Side-chain replacements in a nanobody modelled against bacterial guanine deaminase

The starting design was a 125-residue nanobody (VHH) modelled against bacterial guanine deaminase. It sat with CDR2 and the neighbouring framework across the target's strands and first helix, while CDR3 reached a strand and the end of another helix.

Target sequence: MSNTFMQQAIEMAVANVRRGGGPFAALVVKDGIVIASGANQVTRSNDPTAHAEIVAIREACRVLGDFQLPGCEIYTTCEPCPMCLGAIYWARPAAVYYAATHQAAALAGFDDSFIYHEIQHPPDRRAIPMIRTGEESAVLPFEEWSRKPDRRRY

Starting nanobody sequence: EVQLVESGGGVVQPGRSLRLSCAASGFTISDYNMHWVRQAPGKGLEWIGNIKTNGWYFYNPSLKSLVTISRDDSTNTLYLQMNSLRAEDTAIYYCARVSASDVGKIFKKKGQASWGKGTLVTVSS

Predicted structure:
Amino acid sequence: MSNTFMQQAIEMAVANVRRGGGPFAALVVKDGIVIASGANQVTRSNDPTAHAEIVAIREACRVLGDFQLPGCEIYTTCEPCPMCLGAIYWARPAAVYYAATHQAAALAGFDDSFIYHEIQHPPDRRAIPMIRTGEESAVLPFEEWSRKPDRRRY
Amino acid sequence: EVQLVESGGGVVQPGRSLRLSCAASGFTISDYNMHWVRQAPGKGLEWIGNIKTNGWYFYNPSLKSLVTISRDDSTNTLYLQMNSLRAEDTAIYYCARVSASDVGKIFKKKGQASWGKGTLVTVSS
Repeated sequence: MSNTFMQQAIEMAVANVRRGGGPFAALVVKDGIVIASGANQVTRSNDPTAHAEIVAIREACRVLGDFQLPGCEIYTTCEPCPMCLGAIYWARPAAVYYAATHQAAALAGFDDSFIYHEIQHPPDRRAIPMIRTGEESAVLPFEEWSRKPDRRRY
Repeated sequence: EVQLVESGGGVVQPGRSLRLSCAASGFTISDYNMHWVRQAPGKGLEWIGNIKTNGWYFYNPSLKSLVTISRDDSTNTLYLQMNSLRAEDTAIYYCARVSASDVGKIFKKKGQASWGKGTLVTVSS
């Protein structure tokens, strides 16, 4: 019997394929309640960042009125890609549960291995040119931040 | 003014089914995440499930096979269908409209302005 939060996420992911999205869904759970959910809508919304985890995190933050997810659990149908992993670390949930592996996603045509390889290279060795410029004044935004007495650290 | 009125409770025999209603006024029910919760005698509040503004239903895993939530936008009404009722399902059943400020508090305080007064279900042979 598949009554778990993960099973509910998997049902959402399957339905999302039928609606023209990618085969991915995520839930945010707090105190045993599903407070937010997301399914892949990259192509439907013309948004390369609209992975299931990103959509769910944004909804959860809006629902909670917070820029982080303290005490929340994330149930995601597939192991997060590097983008979503970074988003998860900034959101600071208590735990993440996943079902399908990165390898399973790659076999289905969602291969993020190129991003893992690219992260290991310095910026000047990446396939997308990353060119440093404006370094003379690059610290000014950080100086402004440091002078702000009511800044909210994160 | 925001009001939620539950109805359809009563005394039922074990194994029977019951459909509860939650009539909403003062707001459009489809614009909010709507929840069903219950409180058994001497117990804390238990989340049953919700319907999200994106149209998806989510359930407490322990109850998913026993309950079904639905919403009728034309009558601004939320429903809870309960099947194969057991004595342990005896409780006061509430519907709730959850705002951002209330999500983390839904199970710490009852009586927030966005809750109904509840409808009693007694499962007794």

All structures and outcomes described here were computed, and none was measured. Residues are numbered sequentially along each chain, not by an antibody scheme.

In the starting model, binder Trp47 and Phe58 lay against the strand region around target Val34, and binder Trp56 rested on the helix at target Glu11, Met12 and Ala15. Binder Asn50, Lys52, Asn54 and the backbone of Tyr59 supplied hydrogen bonds. In CDR3, Ala100, Val103, Ile106 and Phe107 covered a hydrophobic patch formed by target Ile33, Ile35, Val63 and Leu64. Each trial was made from, and compared with, the best design so far, called the working design.

In trial 1, Lys52→His + Trp56→Ile + Phe58→Leu was predicted to hurt binding severely. Binder Lys52 had formed a salt bridge with target Glu59 and a hydrogen bond to the Ile35 backbone, while the two aromatic rings had covered helix and strand surfaces. The variant could not be placed reliably, so its contacts were unknown. Loss of aromatic packing was a plausible cause, but could not be separated from loss of the lysine.

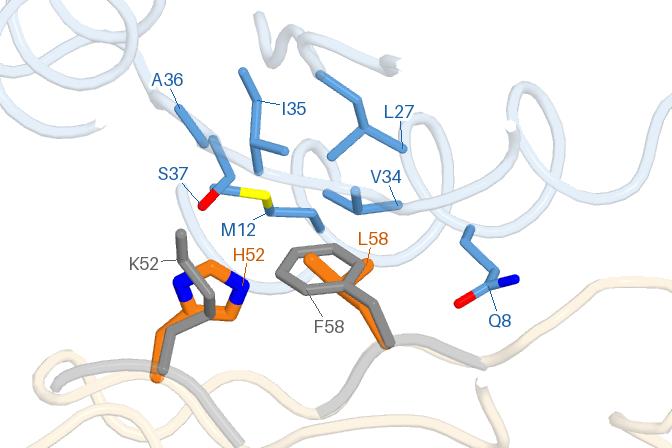
Phe58→Leu and Lys52→His near target Leu27, Val34, Ile35 and Ser37, with old side chains in gray, new ones in orange and target residues in blue. Each close-up shows one of several predicted models, with close polar atoms joined by dashes; only those that persist from model to model count as bonds in the text.

In the Tyr57→Ala variant of trial 2, the binder's predicted hold on the target was stronger. The tyrosine had only grazed target Gln8, and the alanine made no lasting contact, so the contacts did not explain the gain. This variant became the working design.

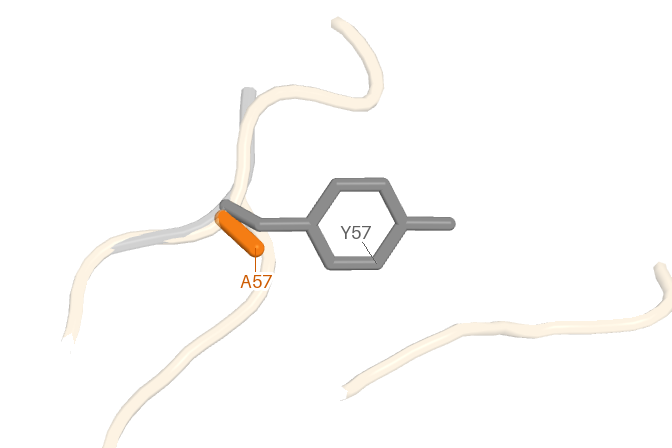
Tyr57→Ala, with no target residue near enough to be drawn.

After Ala100→Val in trial 3, the binder was expected to hold on about as tightly as the working design, which was retained. Both side chains rested against target Val63, and the added methyl groups found no new partner.

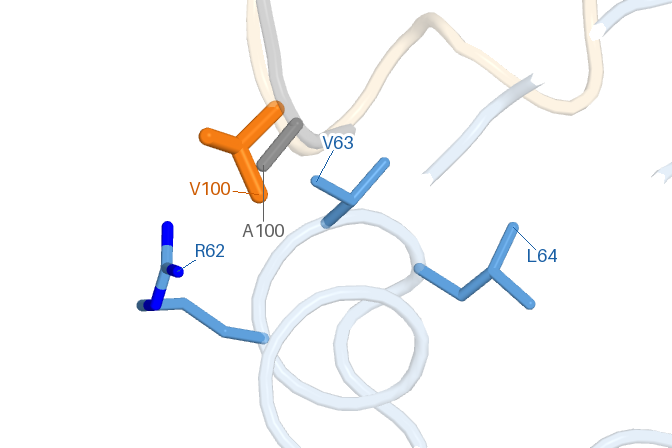
Ala100→Val beside target Arg62, Val63 and Leu64.

In trial 4, Trp56→Tyr + Ala100→Leu was predicted to weaken binding and was not kept. Binder Tyr56 still met target Met12 and Ala15 and added a hydrogen bond to Arg19, while binder Leu100 reached target Arg62 as well as Val63. The smaller ring may have covered the helix less well despite these additions, although neither replacement was tested alone.

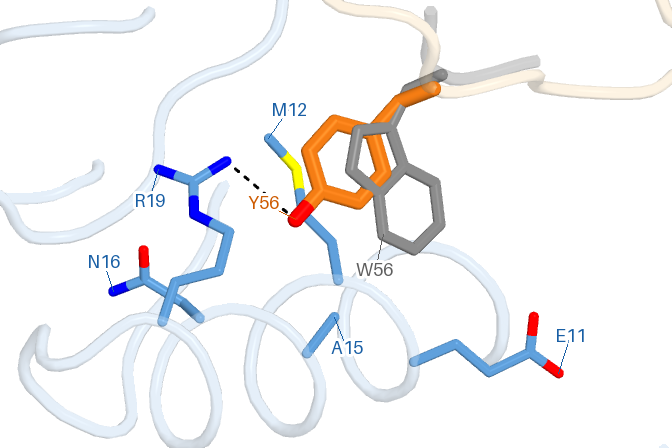
Trp56→Tyr beside target Met12, Ala15 and Arg19.

In the Val103→Leu variant of trial 5, the modelled hold was essentially unchanged, and the working design stood. The valine in CDR3 had touched target Ile35, Val63 and Leu64, whereas leucine kept only Ile35, suggesting that the helix contacts of this position mattered little.

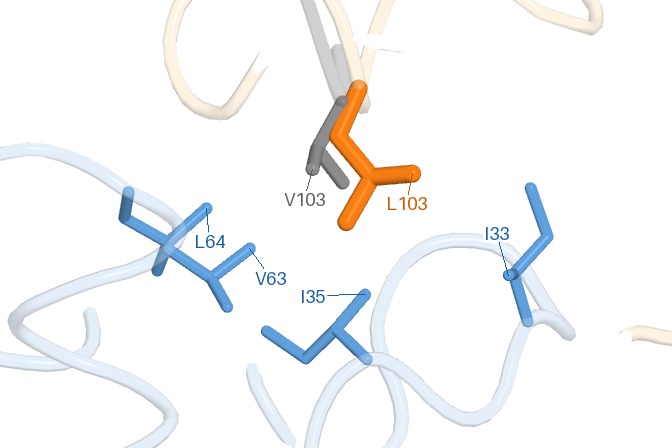
Val103→Leu among target Ile33, Ile35, Val63 and Leu64.

After Ala100→Gly + Phe107→Lys in trial 6, computed binding was about as tight as that of the working design, and the pair was not adopted. Binder Gly100 only brushed target Val63 and Leu64. Binder Lys107 preserved the phenylalanine's packing against target Ile33 and hydrogen-bonded to the Asp31 backbone, as its long aliphatic stem and charged tip would allow.

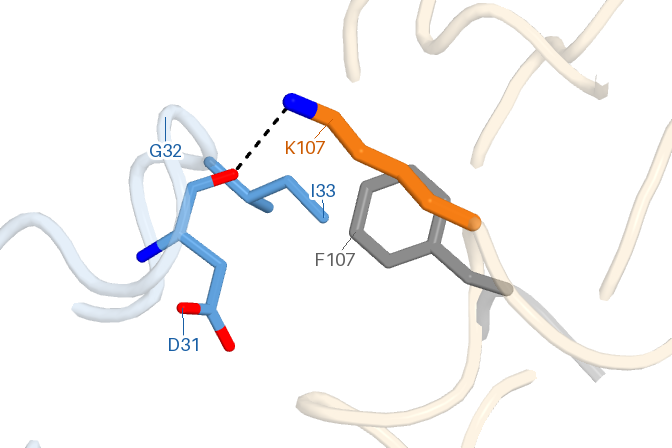
Phe107→Lys beside target Asp31, Gly32 and Ile33.

In trial 7, Asn54→Glu + Ala100→Gly was predicted to help binding, and both replacements were carried forward. Binder Asn54 had no stable contact in the working design, and the glutamate only skimmed target Met12 and Ser37. Binder Gly100 gave up close packing against target Val63, and binder Ile106 lost its contact with target Ile33. These changes offered no clear reason for the improvement.

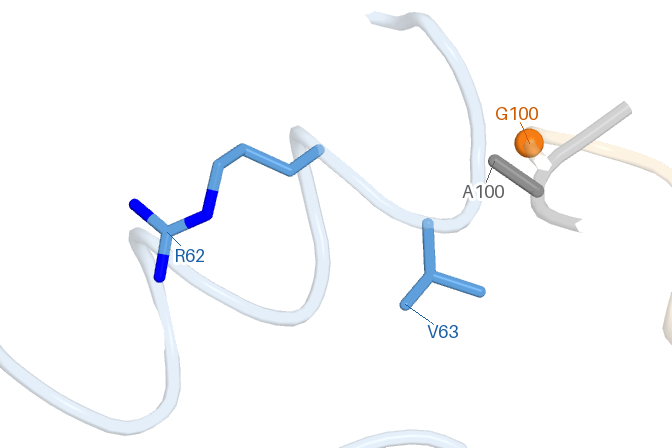
Ala100→Gly beside target Arg62 and Val63.

In the Lys52→Leu + Glu54→Asn + Phe107→Leu variant of trial 8, the predicted hold was stronger, and this became the working design. Binder position 52 exchanged a salt bridge with target Glu59 and a hydrogen bond to Ser37 for packing against Ala36 and Ser37. The restored binder Asn54 bonded to target Ser37, while Leu107 in CDR3 scarcely reached target Ile33. Among other shifts, binder Asn33 gained a hydrogen bond to the target Ile35 backbone, and binder Trp47 reached target Phe5. Leucine may have seated CDR2 against the strand without the cost of burying a charge, but the gain belonged to the replacements jointly.

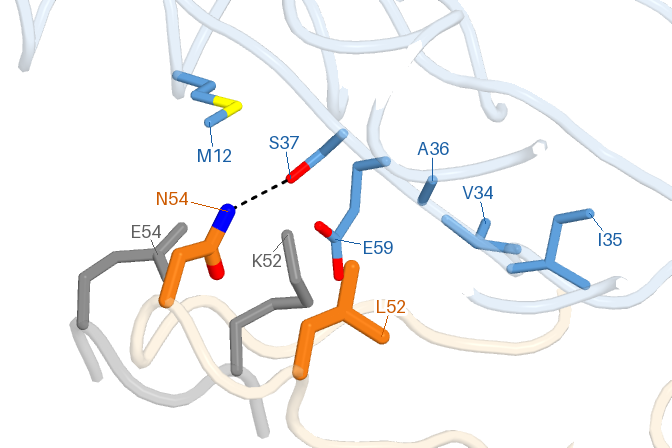
Lys52→Leu and Glu54→Asn near target Ala36, Ser37 and Glu59.

After His35→Leu + Leu52→Asp + Phe58→Met in trial 9, the binder was predicted to hold on far more loosely than the working design. Binder Leu35 in CDR1 lost a marginal contact with target Ile33. Binder Asp52 traded packing for a hydrogen bond to target Ser37, and binder Asn54 lost its bond to that serine. Binder Met58 kept target Leu27 and Val34 but exchanged Gln8 and Ser37 for Met12. A partly buried carboxylate and the missing ring could each have contributed.

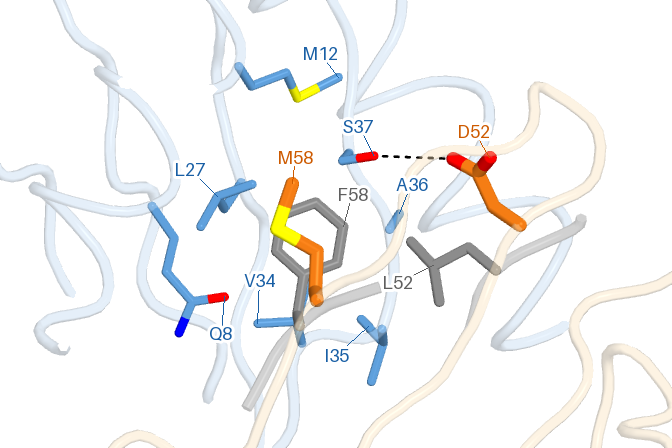
Phe58→Met and Leu52→Asp near target Met12, Leu27, Val34 and Ser37.

In trial 10, Asn50→Gly + Tyr59→Phe + Gly100→Ile appeared neutral for predicted binding and was not kept. Binder Gly50 lost the hydrogen bond to the target Val34 backbone. Binder Phe59 retained the bond to target Gln8, which came from its backbone and needed no hydroxyl. Binder Ile100 packed against target Leu64 in place of the glycine's backbone hydrogen bond with Val63. The effects may have been small or may have cancelled.

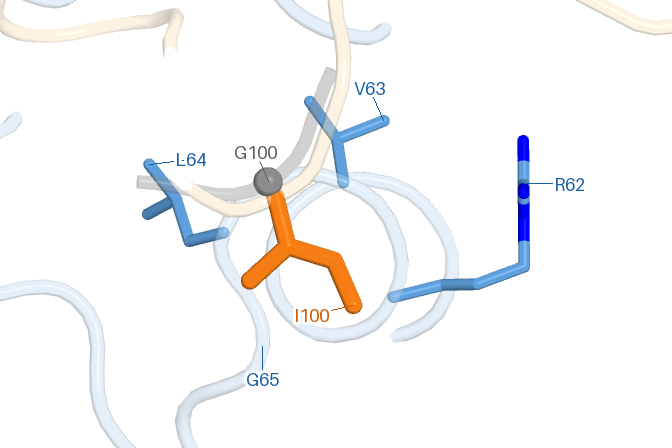
Gly100→Ile beside target Arg62, Val63, Leu64 and Gly65.

In the Phe58→Trp variant of trial 11, the computed hold was weaker, so phenylalanine stayed. The indole kept the contacts with target Gln8, Leu27, Val34 and Ser37 and added Ala9 and Met12. Because this replacement was made alone, it suggested that the site between helix and strands fitted a phenyl ring better than a bulkier one, even one that touched more residues.

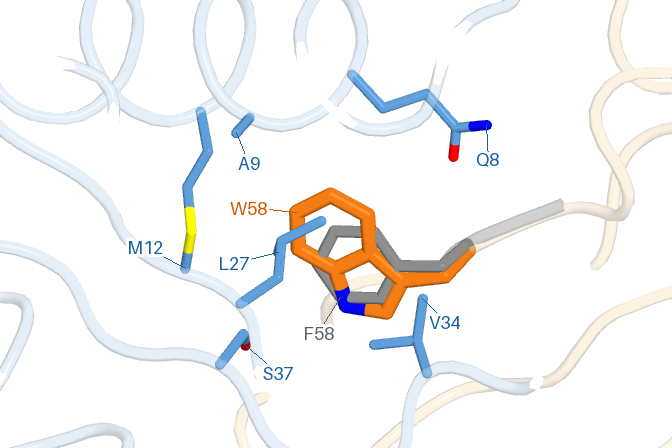
Phe58→Trp among target Gln8, Ala9, Met12, Leu27, Val34 and Ser37.

After Thr53→Ala + Ser99→Tyr + Val103→Ala in trial 12, the binder was expected to hold on more loosely than the working design. Binder positions 53 and 99 made only glancing contact with the helix around target Arg62, both before and after. Binder Ala103 lost the valine's packing against target Ile35, which was a likely, though not isolated, cause.

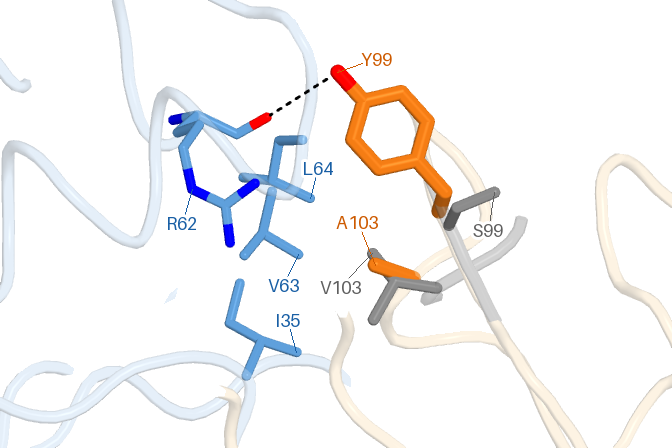
Val103→Ala and Ser99→Tyr near target Ile35, Arg62, Val63 and Leu64.

In trial 13, Trp56→Phe + Asp102→Asn + Gly104→Phe was predicted to hurt binding and was set aside. Binder Phe56 kept target Met12 and Ala15 and added Arg19, while position 102 in CDR3 remained without a stable partner. Binder Phe104 reached target Lys30 and Asp31, but binder Asn33 lost its hydrogen bond and binder Ile106 its packing. Either the smaller ring at 56 or a shift caused by the bulk at 104 could have been responsible.

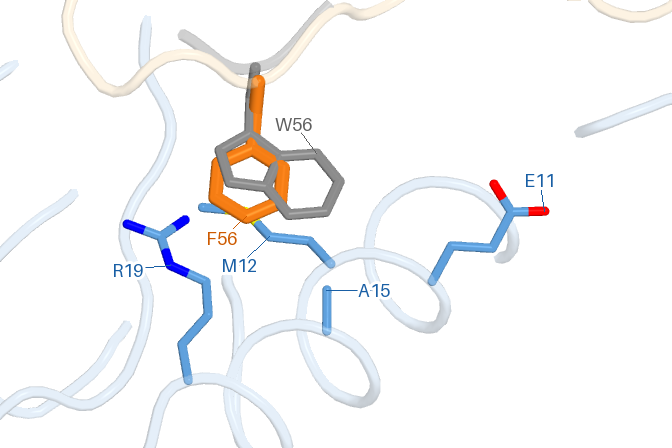
Trp56→Phe beside target Glu11, Met12, Ala15 and Arg19.

In the Asn50→His + Phe58→Tyr + Ser99→Asn variant of trial 14, the predicted hold was much weaker. Binder His50 kept the bond to the target Val34 backbone, binder Tyr58 added one to target Ser37, and Asn99 in CDR3 made no lasting contact. Further hydrogen bonds appeared nearby, but binder Trp47 lost target Phe5 and Gly32, and binder Tyr59 lost its bond to target Gln8. Larger side chains at the centre may have displaced these neighbours.

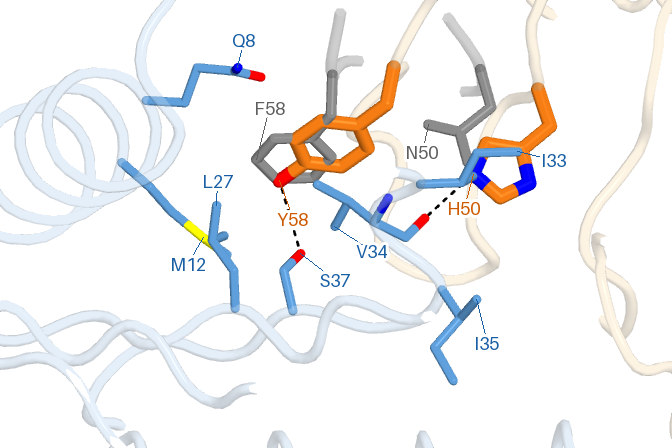
Phe58→Tyr and Asn50→His near target Gln8, Leu27, Val34 and Ser37.

After Val103→Ile in trial 15, modelled binding was about as tight as that of the working design, and valine was retained. Both branched side chains lay against target Ile35, so the extra carbon apparently added little.

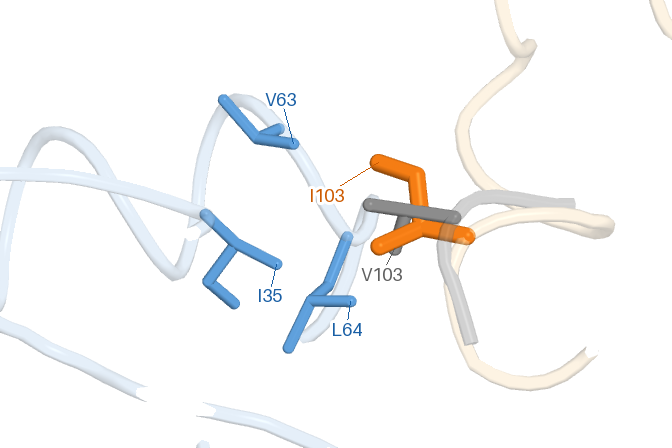
Val103→Ile beside target Ile35, Val63 and Leu64.

In trial 16, Ser99→Pro + Val103→Ile + Leu107→Lys was predicted to be roughly neutral for binding and was not adopted. Binder Pro99 had no stable contact, binder Ile103 reached target Lys30 and Ile33 as well as Ile35, and binder Lys107 bonded to the target Asp31 backbone. These gains may have been offset, since binder Gly100 lost its backbone bond with target Val63 and binder Trp47 its contact with target Gly32.

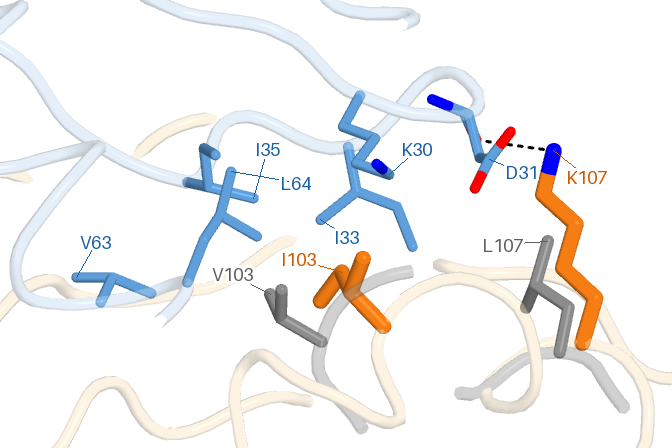
Val103→Ile and Leu107→Lys near target Lys30, Asp31, Ile33 and Ile35.

The best design overall was that of trial 8, which differed from the start by Lys52→Leu + Tyr57→Ala + Ala100→Gly + Phe107→Leu. It ranked far above the start in predicted binding, and its interface was modelled with confidence.

Final nanobody sequence: EVQLVESGGGVVQPGRSLRLSCAASGFTISDYNMHWVRQAPGKGLEWIGNILTNGWAFYNPSLKSLVTISRDDSTNTLYLQMNSLRAEDTAIYYCARVSGSDVGKILKKKGQASWGKGTLVTVSS

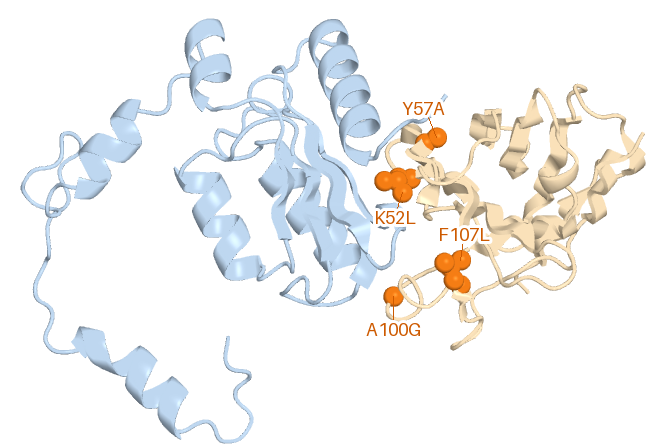
The whole final complex, with the target in pale blue, the binder in pale orange and the side chains that differ from the start as orange spheres.

Taken together, the predictions favored a hydrophobic core of binder Trp47 on target Phe5 and Gly32 to Val34, binder Phe58 between target Gln8 and the strands, and binder Trp56 on target Met12 and Ala15. Every variant that altered Trp56 or Phe58 ranked lower, although only Phe58→Trp was tested alone. Around this core, the best design placed leucine at 52 and alanine at 57, with binder Asn33, Asn50 and Asn54 hydrogen-bonding along the target strand and the Tyr59 backbone bonding to target Gln8.

In CDR3, the predictions favored valine, leucine or isoleucine at 103 to cover target Ile35, with binder Ile106 against target Ile33, whereas binder positions 100 and 107 tolerated varied side chains. They disfavored a bulkier ring at 58, as well as combinations containing a smaller residue at 56, aspartate at 52, alanine at 103, or leucine, methionine or tyrosine at 58. Added contacts did not rescue any variant that altered the aromatic core.